# Mutating an antibody Fv against acylphosphatase

The target was an animal acylphosphatase, possibly one domain of a larger protein: MSLLDKLVRIAVSIIIIDLQYTRLTALEHSLAGWVMNTSHKTVVGQLQGKKASVRLMKKWLKETGSPKSRIDRCKFSNEKTISSLEFSTFTIRK

The starting antibody Fv was: VH: QVQLVQSGAEVKKPGASVKVSCKASGYTFEFYVIHWVRQAPGQRLEWMGDILPVLDITGYNQKFKGRVTITRDTSASTAYMELSSLRSEDTAVYYCARDEPYRPVSWGQGTLVTVSS VL: DIVMTQSPLSLPVTPGEPASISCRSRQSLLDKYYGYLLAWYLQKPGQSPQLLIYKVSNRASGVPDRFSGSGSGTDFTLKISRVEAEDVGVYYCFQSFSGPNTFGGGTKLEIK

Co-folded model of the target and the binder:
């Protein structure tokens, strides 16, 4: 498996985002995982897929915020290489 | 299955502190808010505060201003609640609960803290 | 703080009969994006609380369909269509709309 084909897992935390647009965009990048609202008015989740797809999704997440925001609107953590996807699709957890 | 196991009962004197632990299993600990709720004998449930472990973001009930500290150790899948400057009125059962956004669903077994001279 | 007022405080019920519990908040619990952030809990004697209803009317997993919730604005109701012996305990409403989160004062359901 080439380095471009390596699978990665990453955790995300986002201040405010539309969950449905996030899910659809993740699917467009062929990512598996999930997103969920928290009681702290934030969104958390996991993104899993090819390293290149995760990079594109990270860029999209950083760029979809409000132009007037001065706060870091998303954070990424716990990135690591995985041998297989832990999820079959990308869902919104209720 | 989701499980929250709390530390055992404690007896404290006024002015002391207590730290209750809540060990989680059966889910990805860092992504779910953990609430702390207490119940004094014969009284209603009372929300004390919460933590979102992945961001280390806490919220506190101002009633406990400055006396409650909520922390976590993500590597141990454990949340902690520390209550300082204990008074007899703090005698209660203390619960942790895992949030499934906007609703605590899975609850620990409770920890009785008795404050007496 | 959003004060949550329950009535009645005590509710003796004959098995098989319906029961109704009221919860009123001092302000609307409607969140623009998340809906009404109102839940109901049952605490059976000697046990931790258990979730019955969330977002006003959604039953939690494993909760019998004899439990139902309704309401809007500031006025919410929990109904039990046919009370069973296992339903005894204290019922609490709970809001997570505005911090600090708050519980109602509780309604003790007892079998006559």
């Amino acid at each position: 498996m080439s380095l471009l084909d390596k699978l990665v897992r990453i955790a995300v935390s986002i201040i405010i985002i539309d969950l449905q647009y996030t899910r659809l965009t993740a699917l467009e990048h062929s990512l598996a995982g999930w997103v969920m609202n928290t009681s702290h008015k934030t969104v958390v989740g996991q993104l899993q897929g090819k390293k290149a797809s995760v990079r594109l999704m990270k860029k999209w997440l950083k760029e979809t915020g409000s132009p007037k925001s001065r706060i870091d609107r998303c954070k990424f953590s716990n990135e690591k290489t995985i041998s297989s996807l832990e999820f079959s699709t990308f869902t919104i957890r209720k | 299955q989701v499980q929250l196991v709390q530390s055992g009962a404690e007896v404290k004197k006024p002015g002391a502190s207590v730290k209750v632990s809540c060990k989680a299993s059966g889910y990805t600990f860092e992504f779910y808010v953990i609430h702390w709720v207490r119940q004094a004998p014969g009284q209603r449930l009372e929300w004390m505060g919460d933590i979102l472990p992945v961001l280390d973001i806490t919220g506190y009930n101002q009633k406990f201003k400055g006396r409650v500290t909520i922390t976590r150790d993500t590597s141990a899948s454990t949340a902690y609640m520390e209550l300082s400057s204990l008074r007899s009125e703090d005698t209660a059962v203390y619960y942790c609960a895992r949030d499934e956004p906007y609703r605590p669903v899975s609850w620990g077994q409770g920890t009785l803290v008795t404050v007496s001279s | 703080d959003i004060v949550m007022t329950q009535s009645p405080l005590s509710l003796p019920v004959t098995p098989g009969e319906p029961a109704s519990i009221s919860c009123r908040s001092r302000q609307s619990l409607l969140d623009k994006y998340y809906g009404y952030l109102l839940a109901w809990y049952l605490q059976k004697p000697g046990q931790s609380p258990q979730l019955l209803i969330y977002k006003v009317s959604n039953r939690a997993s494993g909760v019998p369909d004899r439990f139902s919730g309704s309401g809007s604005g500031t006025d919410f109701t929990l109904k039990i269509s046919r009370v069973e012996a296992e339903d005894v305990g204290v019922y609490y409403c709970f809001q997570s709309f505005s911090g600090p989160n708050t519980f109602g004062g509780g309604t003790k359901l007892e079998i006559k």

Binder residues carry the prefix H: for the heavy chain or L: for the light chain, and numbered residues without a prefix belong to the target. Numbering is sequential along each chain and follows no antibody scheme. All structures and effects on binding were computed predictions, with nothing measured.

## The site

The Fv lay across several target strands and their adjoining loops. H:Phe31 covered a patch around Trp34 and Val44, CDR-H2 gathered around His40, and CDR-H3 followed the stretch from Met36 to Ser39. H:Asp50 hydrogen-bonded to His40, H:Asp99 hydrogen-bonded to Ser39, and L:Asp31 formed a salt bridge with Lys41.

## Trial 1: H:Phe31 to Asp, H:Val54 to Ile

H:Phe31 rested against Ala11, Trp34, Val44 and Gln46, while H:Val54 grazed Ser13, Val44 and Ser77. The variant ranked lower than the starting design, which remained the running best. It could not be placed reliably on the target. Losing the aromatic ring may have cost packing that nothing in this variant replaced.

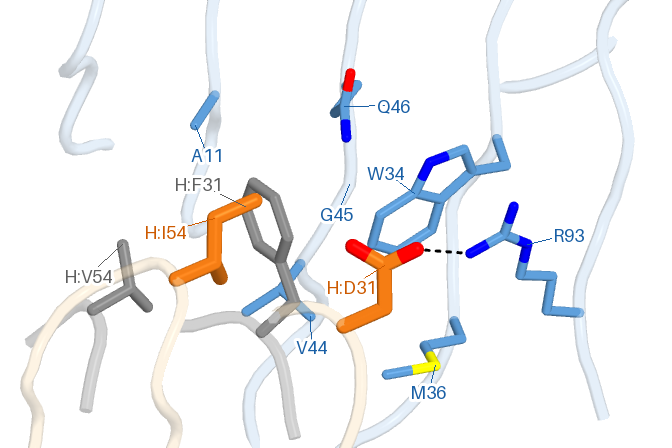
H:Phe31 to Asp and H:Val54 to Ile near Ala11, Trp34 and Val44, with old side chains gray, new ones orange and target residues blue. Each close-up shows one of several predicted models, with close polar atoms joined by dashes; the discussion ignores those that don't recur across predictions.

## Trial 2: H:Val54 to Ile, H:Gly59 to His, L:Tyr34 to His

H:Val54 only skimmed the strands, H:Gly59 scarcely reached His40, and L:Tyr34 leaned on Asn37. Predicted binding was improved, and all three mutations were carried forward.

H:Ile54 settled against Ser13, and H:His59 both touched and hydrogen-bonded to His40. H:Val33 also gained contact with His40, while L:His34 only brushed Asn37. Larger side chains probably filled space around CDR-H2, although no single mutation could be credited.

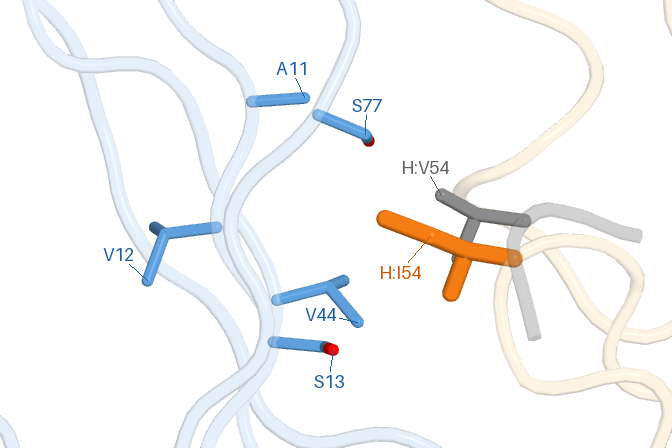
H:Val54 to Ile beside target Ser13, Val44 and Ser77.

## Trial 3: H:Tyr32 to Gln, H:Tyr102 to Phe, H:Arg103 to Gly

H:Tyr32 lay against Met36 and hydrogen-bonded to Arg93. H:Tyr102 held Ser39 through packing and a backbone hydrogen bond, and H:Arg103 grazed Lys94. This set underperformed the running best in silico and was dropped. Its placement was uncertain, so lost aromatic contact with Met36 was only one possible cause.

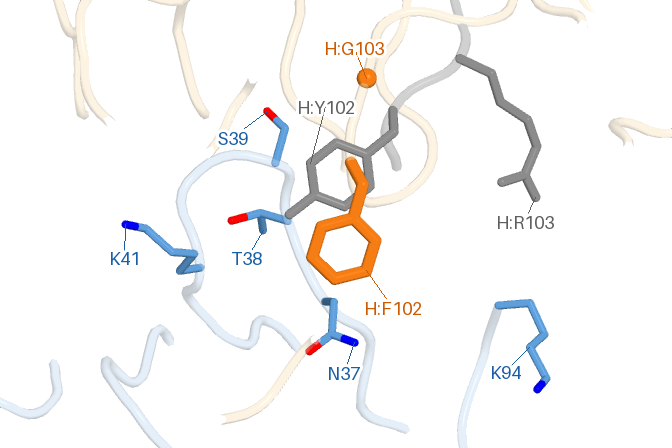
H:Tyr102 to Phe and H:Arg103 to Gly near target Ser39 and Lys94.

## Trial 4: H:Ile51 to Leu, H:Asp99 to Ser, H:Tyr102 to Thr

H:Ile51 made marginal contact with His40, while H:Asp99 and the backbone of H:Tyr102 hydrogen-bonded to Ser39. Predicted binding was much weaker, and the running best stood. No dependable complex emerged, but shortening both partners of Ser39 may have loosened the hold on that loop.

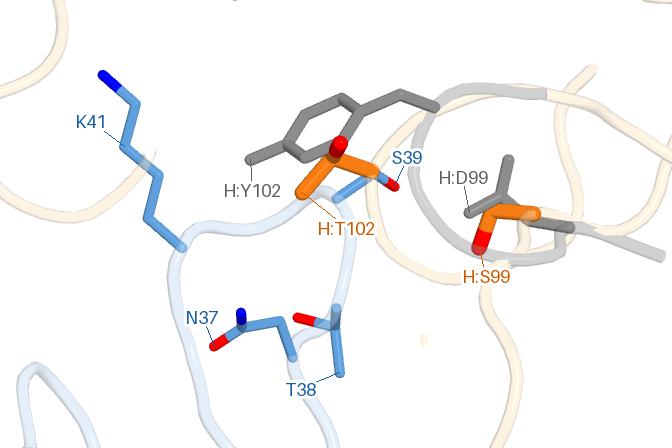
H:Tyr102 to Thr and H:Asp99 to Ser around target Thr38 and Ser39.

## Trial 5: H:Ile51 to Tyr, H:Pro101 to Leu

H:Ile51 sat at the fringe of His40, and H:Pro101 fitted against Asn37 and Thr38. The pair ranked far lower and was discarded, with no trustworthy geometry to inspect. Proline restricts the backbone, so its loss may have relaxed CDR-H3, though the bulky tyrosine could also have disturbed CDR-H2.

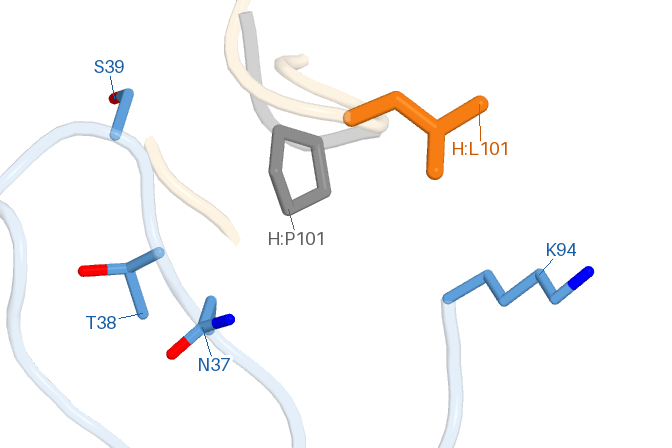
H:Pro101 to Leu next to target Asn37 and Thr38.

## Trial 6: H:Leu52 to Ile, H:Leu55 to Tyr, H:Pro101 to Gln

H:Leu52 contacted Thr38 and His40, H:Leu55 met Ser13, Thr42 and Lys75, and H:Pro101 adjoined Asn37 and Thr38. These mutations were expected to hurt badly and were not kept. The binding mode was unresolved. A second setback without the proline suggested that it mattered, but the leucine replacements could equally have been responsible.

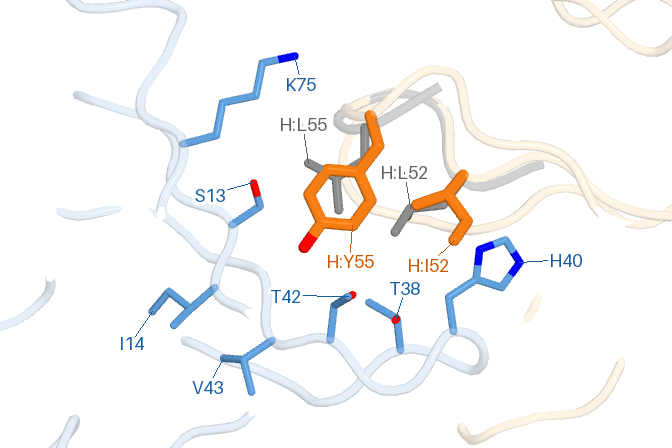
Overlay of H:Leu55 to Tyr and H:Leu52 to Ile near target Ser13, His40 and Lys75.

## Trial 7: H:Ile57 to Lys, H:Tyr102 to Phe

H:Ile57 flanked His40, and H:Tyr102 lay against Ser39 and bonded to it through the backbone. The variant outperformed the running best in silico and replaced it.

H:Lys57 still touched His40. H:Phe102 kept the Ser39 interactions and added packing against Lys41, which also gained a hydrogen bond to the backbone of L:Phe97. The tyrosine hydroxyl thus appeared dispensable, as fits a bond made by the main chain. This also pointed toward the other two mutations as the trouble in trial 3.

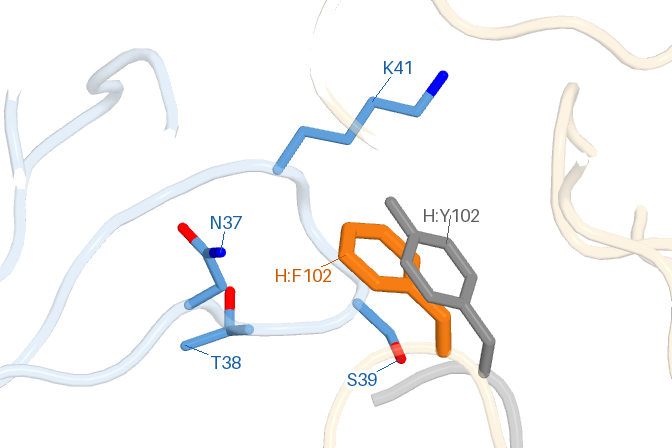
H:Tyr102 to Phe alongside target Ser39 and Lys41.

## Trial 8: H:Phe31 to Asp, L:Asn101 to Gln

H:Phe31 now covered Arg9, Trp34, Val44 and Gln46, whereas L:Asn101 had no consistent target contact. Predicted binding was sharply reduced, and neither mutation was kept. With no reliable complex, lost ring packing could not be separated from an indirect effect in CDR-L3.

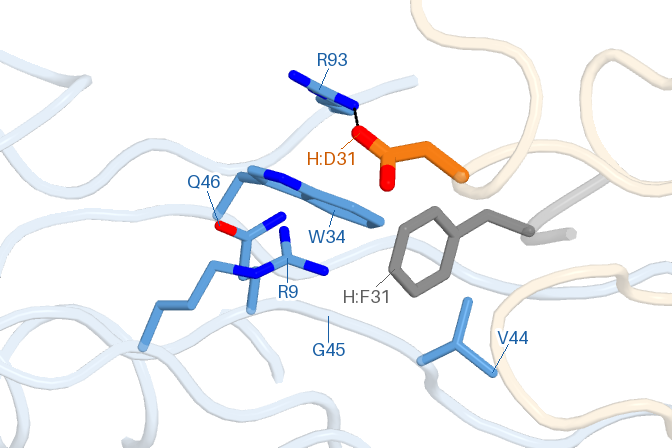
H:Phe31 to Asp among target Arg9, Trp34, Val44 and Gln46.

## Trial 9: H:Phe31 to Asp, L:Ser96 to Trp, L:Asn101 to Gln

H:Phe31 occupied the Trp34 patch, and neither light-chain residue steadily engaged the target. This combination also ranked far lower than the running best and was set aside. Its orientation was uncertain, and adding tryptophan evidently did not rescue the previous pair.

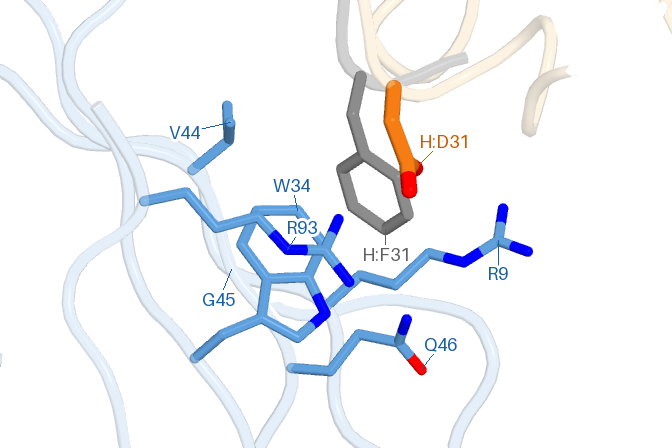
Superimposed view of H:Phe31 to Asp by target Arg9, Trp34 and Arg93.

## Trial 10: H:Phe31 to Asp, H:Val33 to Ala, L:Ser96 to Trp

H:Phe31 lay on the Trp34 patch, H:Val33 touched His40, and L:Ser96 had no lasting target partner. Much weaker predicted binding left the running best in place. No clear arrangement was found. Either the smaller heavy-chain residues or crowding by tryptophan might have unsettled the interface.

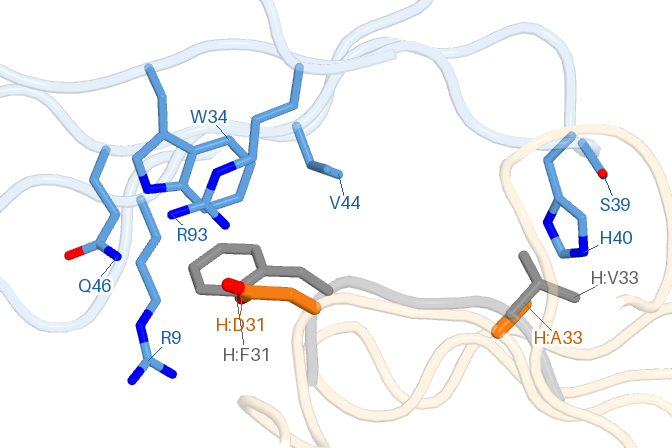
Overlay of H:Phe31 to Asp and H:Val33 to Ala near target Trp34 and His40.

## Trial 11: H:Phe31 to Asp, L:Ser96 to Trp

Of these two residues, only H:Phe31 held the target, around Trp34. The pair greatly underperformed in silico and was rejected, again without a convincing placement. Every variant with L:Trp96 also carried H:Asp31, so the effect of the tryptophan was not isolated.

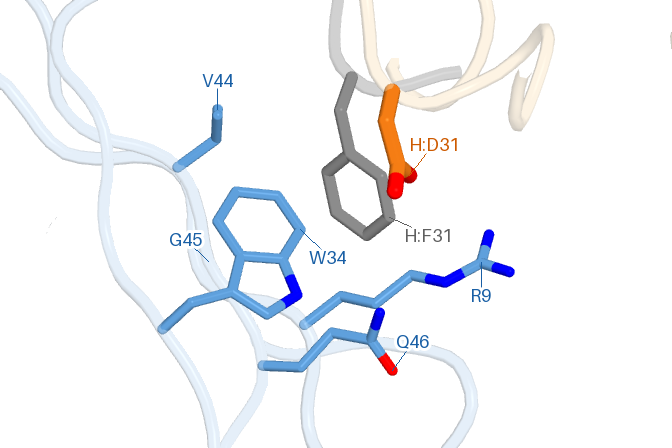
H:Phe31 to Asp superimposed beside target Trp34, Val44 and Gln46.

## Trial 12: H:Leu55 to Gly, L:Asp31 to Glu, L:Tyr33 to Phe

H:Leu55 contacted Ala11 and Lys75, L:Asp31 formed its salt bridge with Lys41, and L:Tyr33 brushed Ile16. Predicted binding was greatly reduced, so the running best stayed. The complex was poorly defined. Glycine may have removed useful packing, and glutamate, despite keeping the charge, may have been too long for the salt bridge.

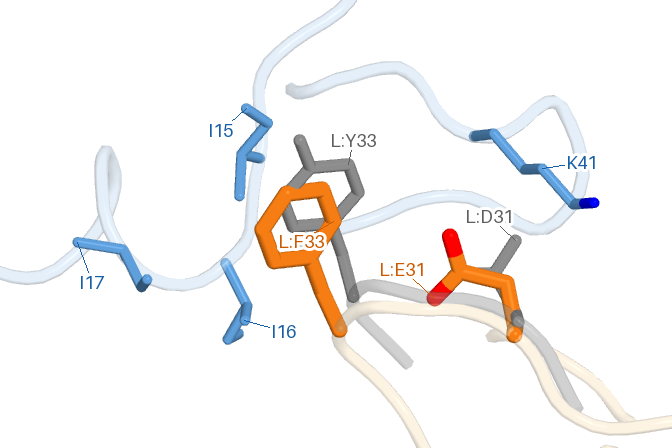
Overlay of L:Tyr33 to Phe and L:Asp31 to Glu near target Ile16 and Lys41.

## Trial 13: H:Phe31 to Arg, H:Val33 to Asn, H:Phe102 to Thr

H:Phe31 covered the patch including Arg9, H:Val33 met His40, and H:Phe102 engaged Ser39 and Lys41. The variant ranked far lower and was abandoned, leaving no credible contacts to read. Arginine may have been repelled by Arg9 and Arg93, and threonine probably could not replace the ring of H:Phe102.

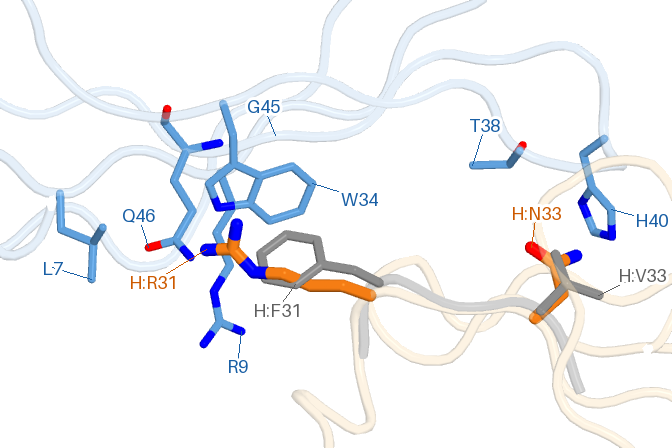
H:Phe31 to Arg and H:Val33 to Asn overlaid near target Arg9, Trp34 and His40.

## Trial 14: H:Tyr32 to Leu, H:Val33 to Ile, H:Leu55 to Ala

H:Tyr32 rested on Met36, H:Val33 on His40, and H:Leu55 on Ala11 and Lys75. Together the mutations were expected to hurt, and none was carried forward.

H:Leu32 retained Met36, H:Ile33 reached Ser39 as well as His40, and H:Ala55 made a backbone hydrogen bond to Lys75. H:Leu52 traded His40 for Val44, while H:Phe31 gained Gly45 and H:Pro101 gained Thr38. These contacts did not readily explain the decline, though the lost bulk of H:Leu55 may have contributed.

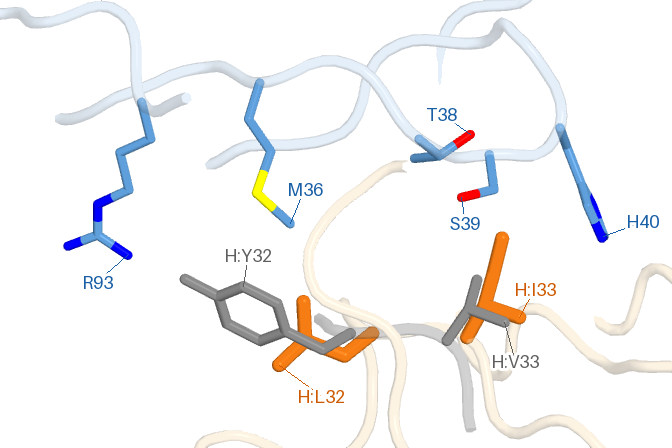
H:Val33 to Ile and H:Tyr32 to Leu beside target Met36, Ser39 and His40.

## Trial 15: H:Phe31 to Asp, H:Val33 to Ala, H:Pro104 to Leu

H:Phe31 still covered Arg9, Trp34, Val44 and Gln46, H:Val33 touched His40, and H:Pro104 had no regular target contact. Predicted binding was stronger, making this the running best.

H:Asp31 stayed against Trp34 and formed a salt bridge with Arg93. Neither H:Ala33 nor H:Leu104 consistently met the target. H:Leu52 and H:Leu55 gained Val44, and framework H:Trp47 reached His40. Meanwhile H:Leu52 released Thr38 and His40, and H:Lys57 also left His40.

Trial 10 differed only in having L:Trp96 and retaining H:Pro104. Replacing that proline may have allowed a fit that suited aspartate, or omitting the tryptophan may have avoided crowding. Either way, the same pair of mutations fared very differently depending on its companions.

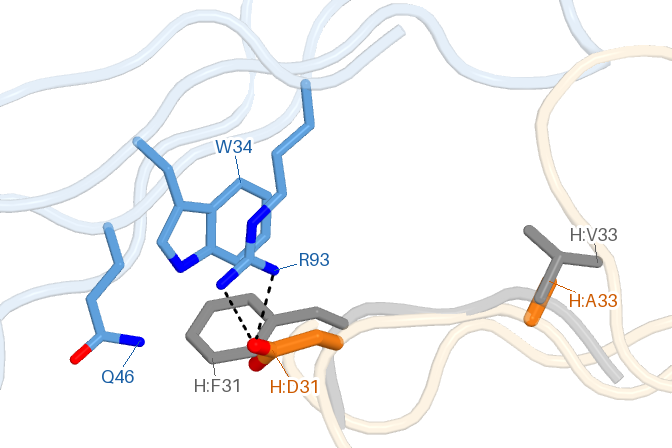
Overlay of H:Phe31 to Asp and H:Val33 to Ala with target Trp34, Gln46 and Arg93.

## Trial 16: H:His59 to Gly, L:His34 to Asn, L:Phe97 to Leu

H:His59 touched and hydrogen-bonded to His40, L:His34 now lay against Asn37 and Lys41, and the backbone of L:Phe97 bonded to Lys41. The variant ranked far lower and was not kept. It could not be positioned with confidence, but removing these rings plausibly reduced support around His40 and Lys41.

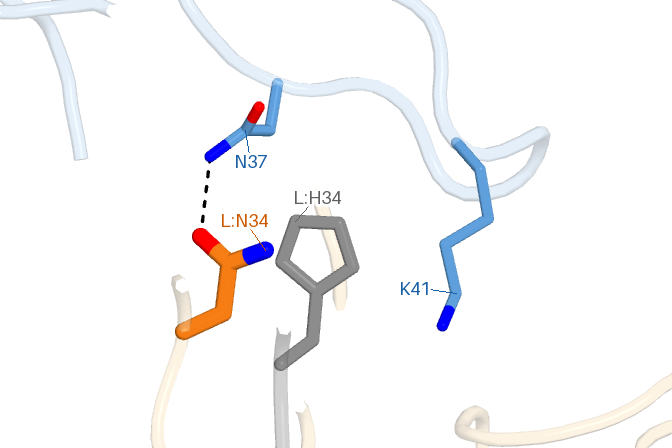
L:His34 to Asn near target Asn37 and Lys41.

## The final design

The overall best came from trial 15 and ranked far higher than the start, with a confidently predicted interface. Its new residues were H:Asp31, H:Ala33, H:Ile54, H:Lys57, H:His59, H:Phe102, H:Leu104 and L:His34.

Its sequence was: VH: QVQLVQSGAEVKKPGASVKVSCKASGYTFEDYAIHWVRQAPGQRLEWMGDILPILDKTHYNQKFKGRVTITRDTSASTAYMELSSLRSEDTAVYYCARDEPFRLVSWGQGTLVTVSS VL: DIVMTQSPLSLPVTPGEPASISCRSRQSLLDKYHGYLLAWYLQKPGQSPQLLIYKVSNRASGVPDRFSGSGSGTDFTLKISRVEAEDVGVYYCFQSFSGPNTFGGGTKLEIK

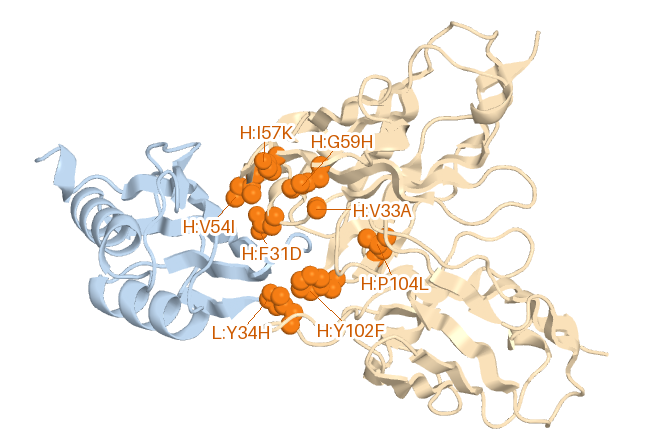
The final complex, with the target pale blue, the binder pale orange and side chains that differ from the start as orange spheres.

## What this target wants from a binder

The predictions favored surrounding Ser39, His40 and Lys41 with short acidic side chains and rings. H:Asp99 and H:Phe102 held Ser39, while H:Asp50, H:His59 and H:Trp47 gathered around His40. L:Asp31 paired with Lys41, supported by L:His34, H:Phe102 and the backbone of L:Phe97.

On the strands, they favored hydrophobic packing: H:Leu52, H:Ile54 and H:Leu55 across Ala11, Ser13 and Val44, with H:Tyr32 and H:Pro101 at Met36. Acidic H:Glu30 and H:Asp31 complemented Arg9 and Arg93, although the aspartate ranked higher only alongside both H:Ala33 and H:Leu104.

They disfavored combinations that replaced H:Pro101 or H:Leu55, removed the ring from H:His59 or H:Phe102, or introduced H:Arg31 or L:Trp96. Because every trial combined mutations, these preferences are best applied to groups of neighboring residues and checked again whenever the surrounding sequence changes.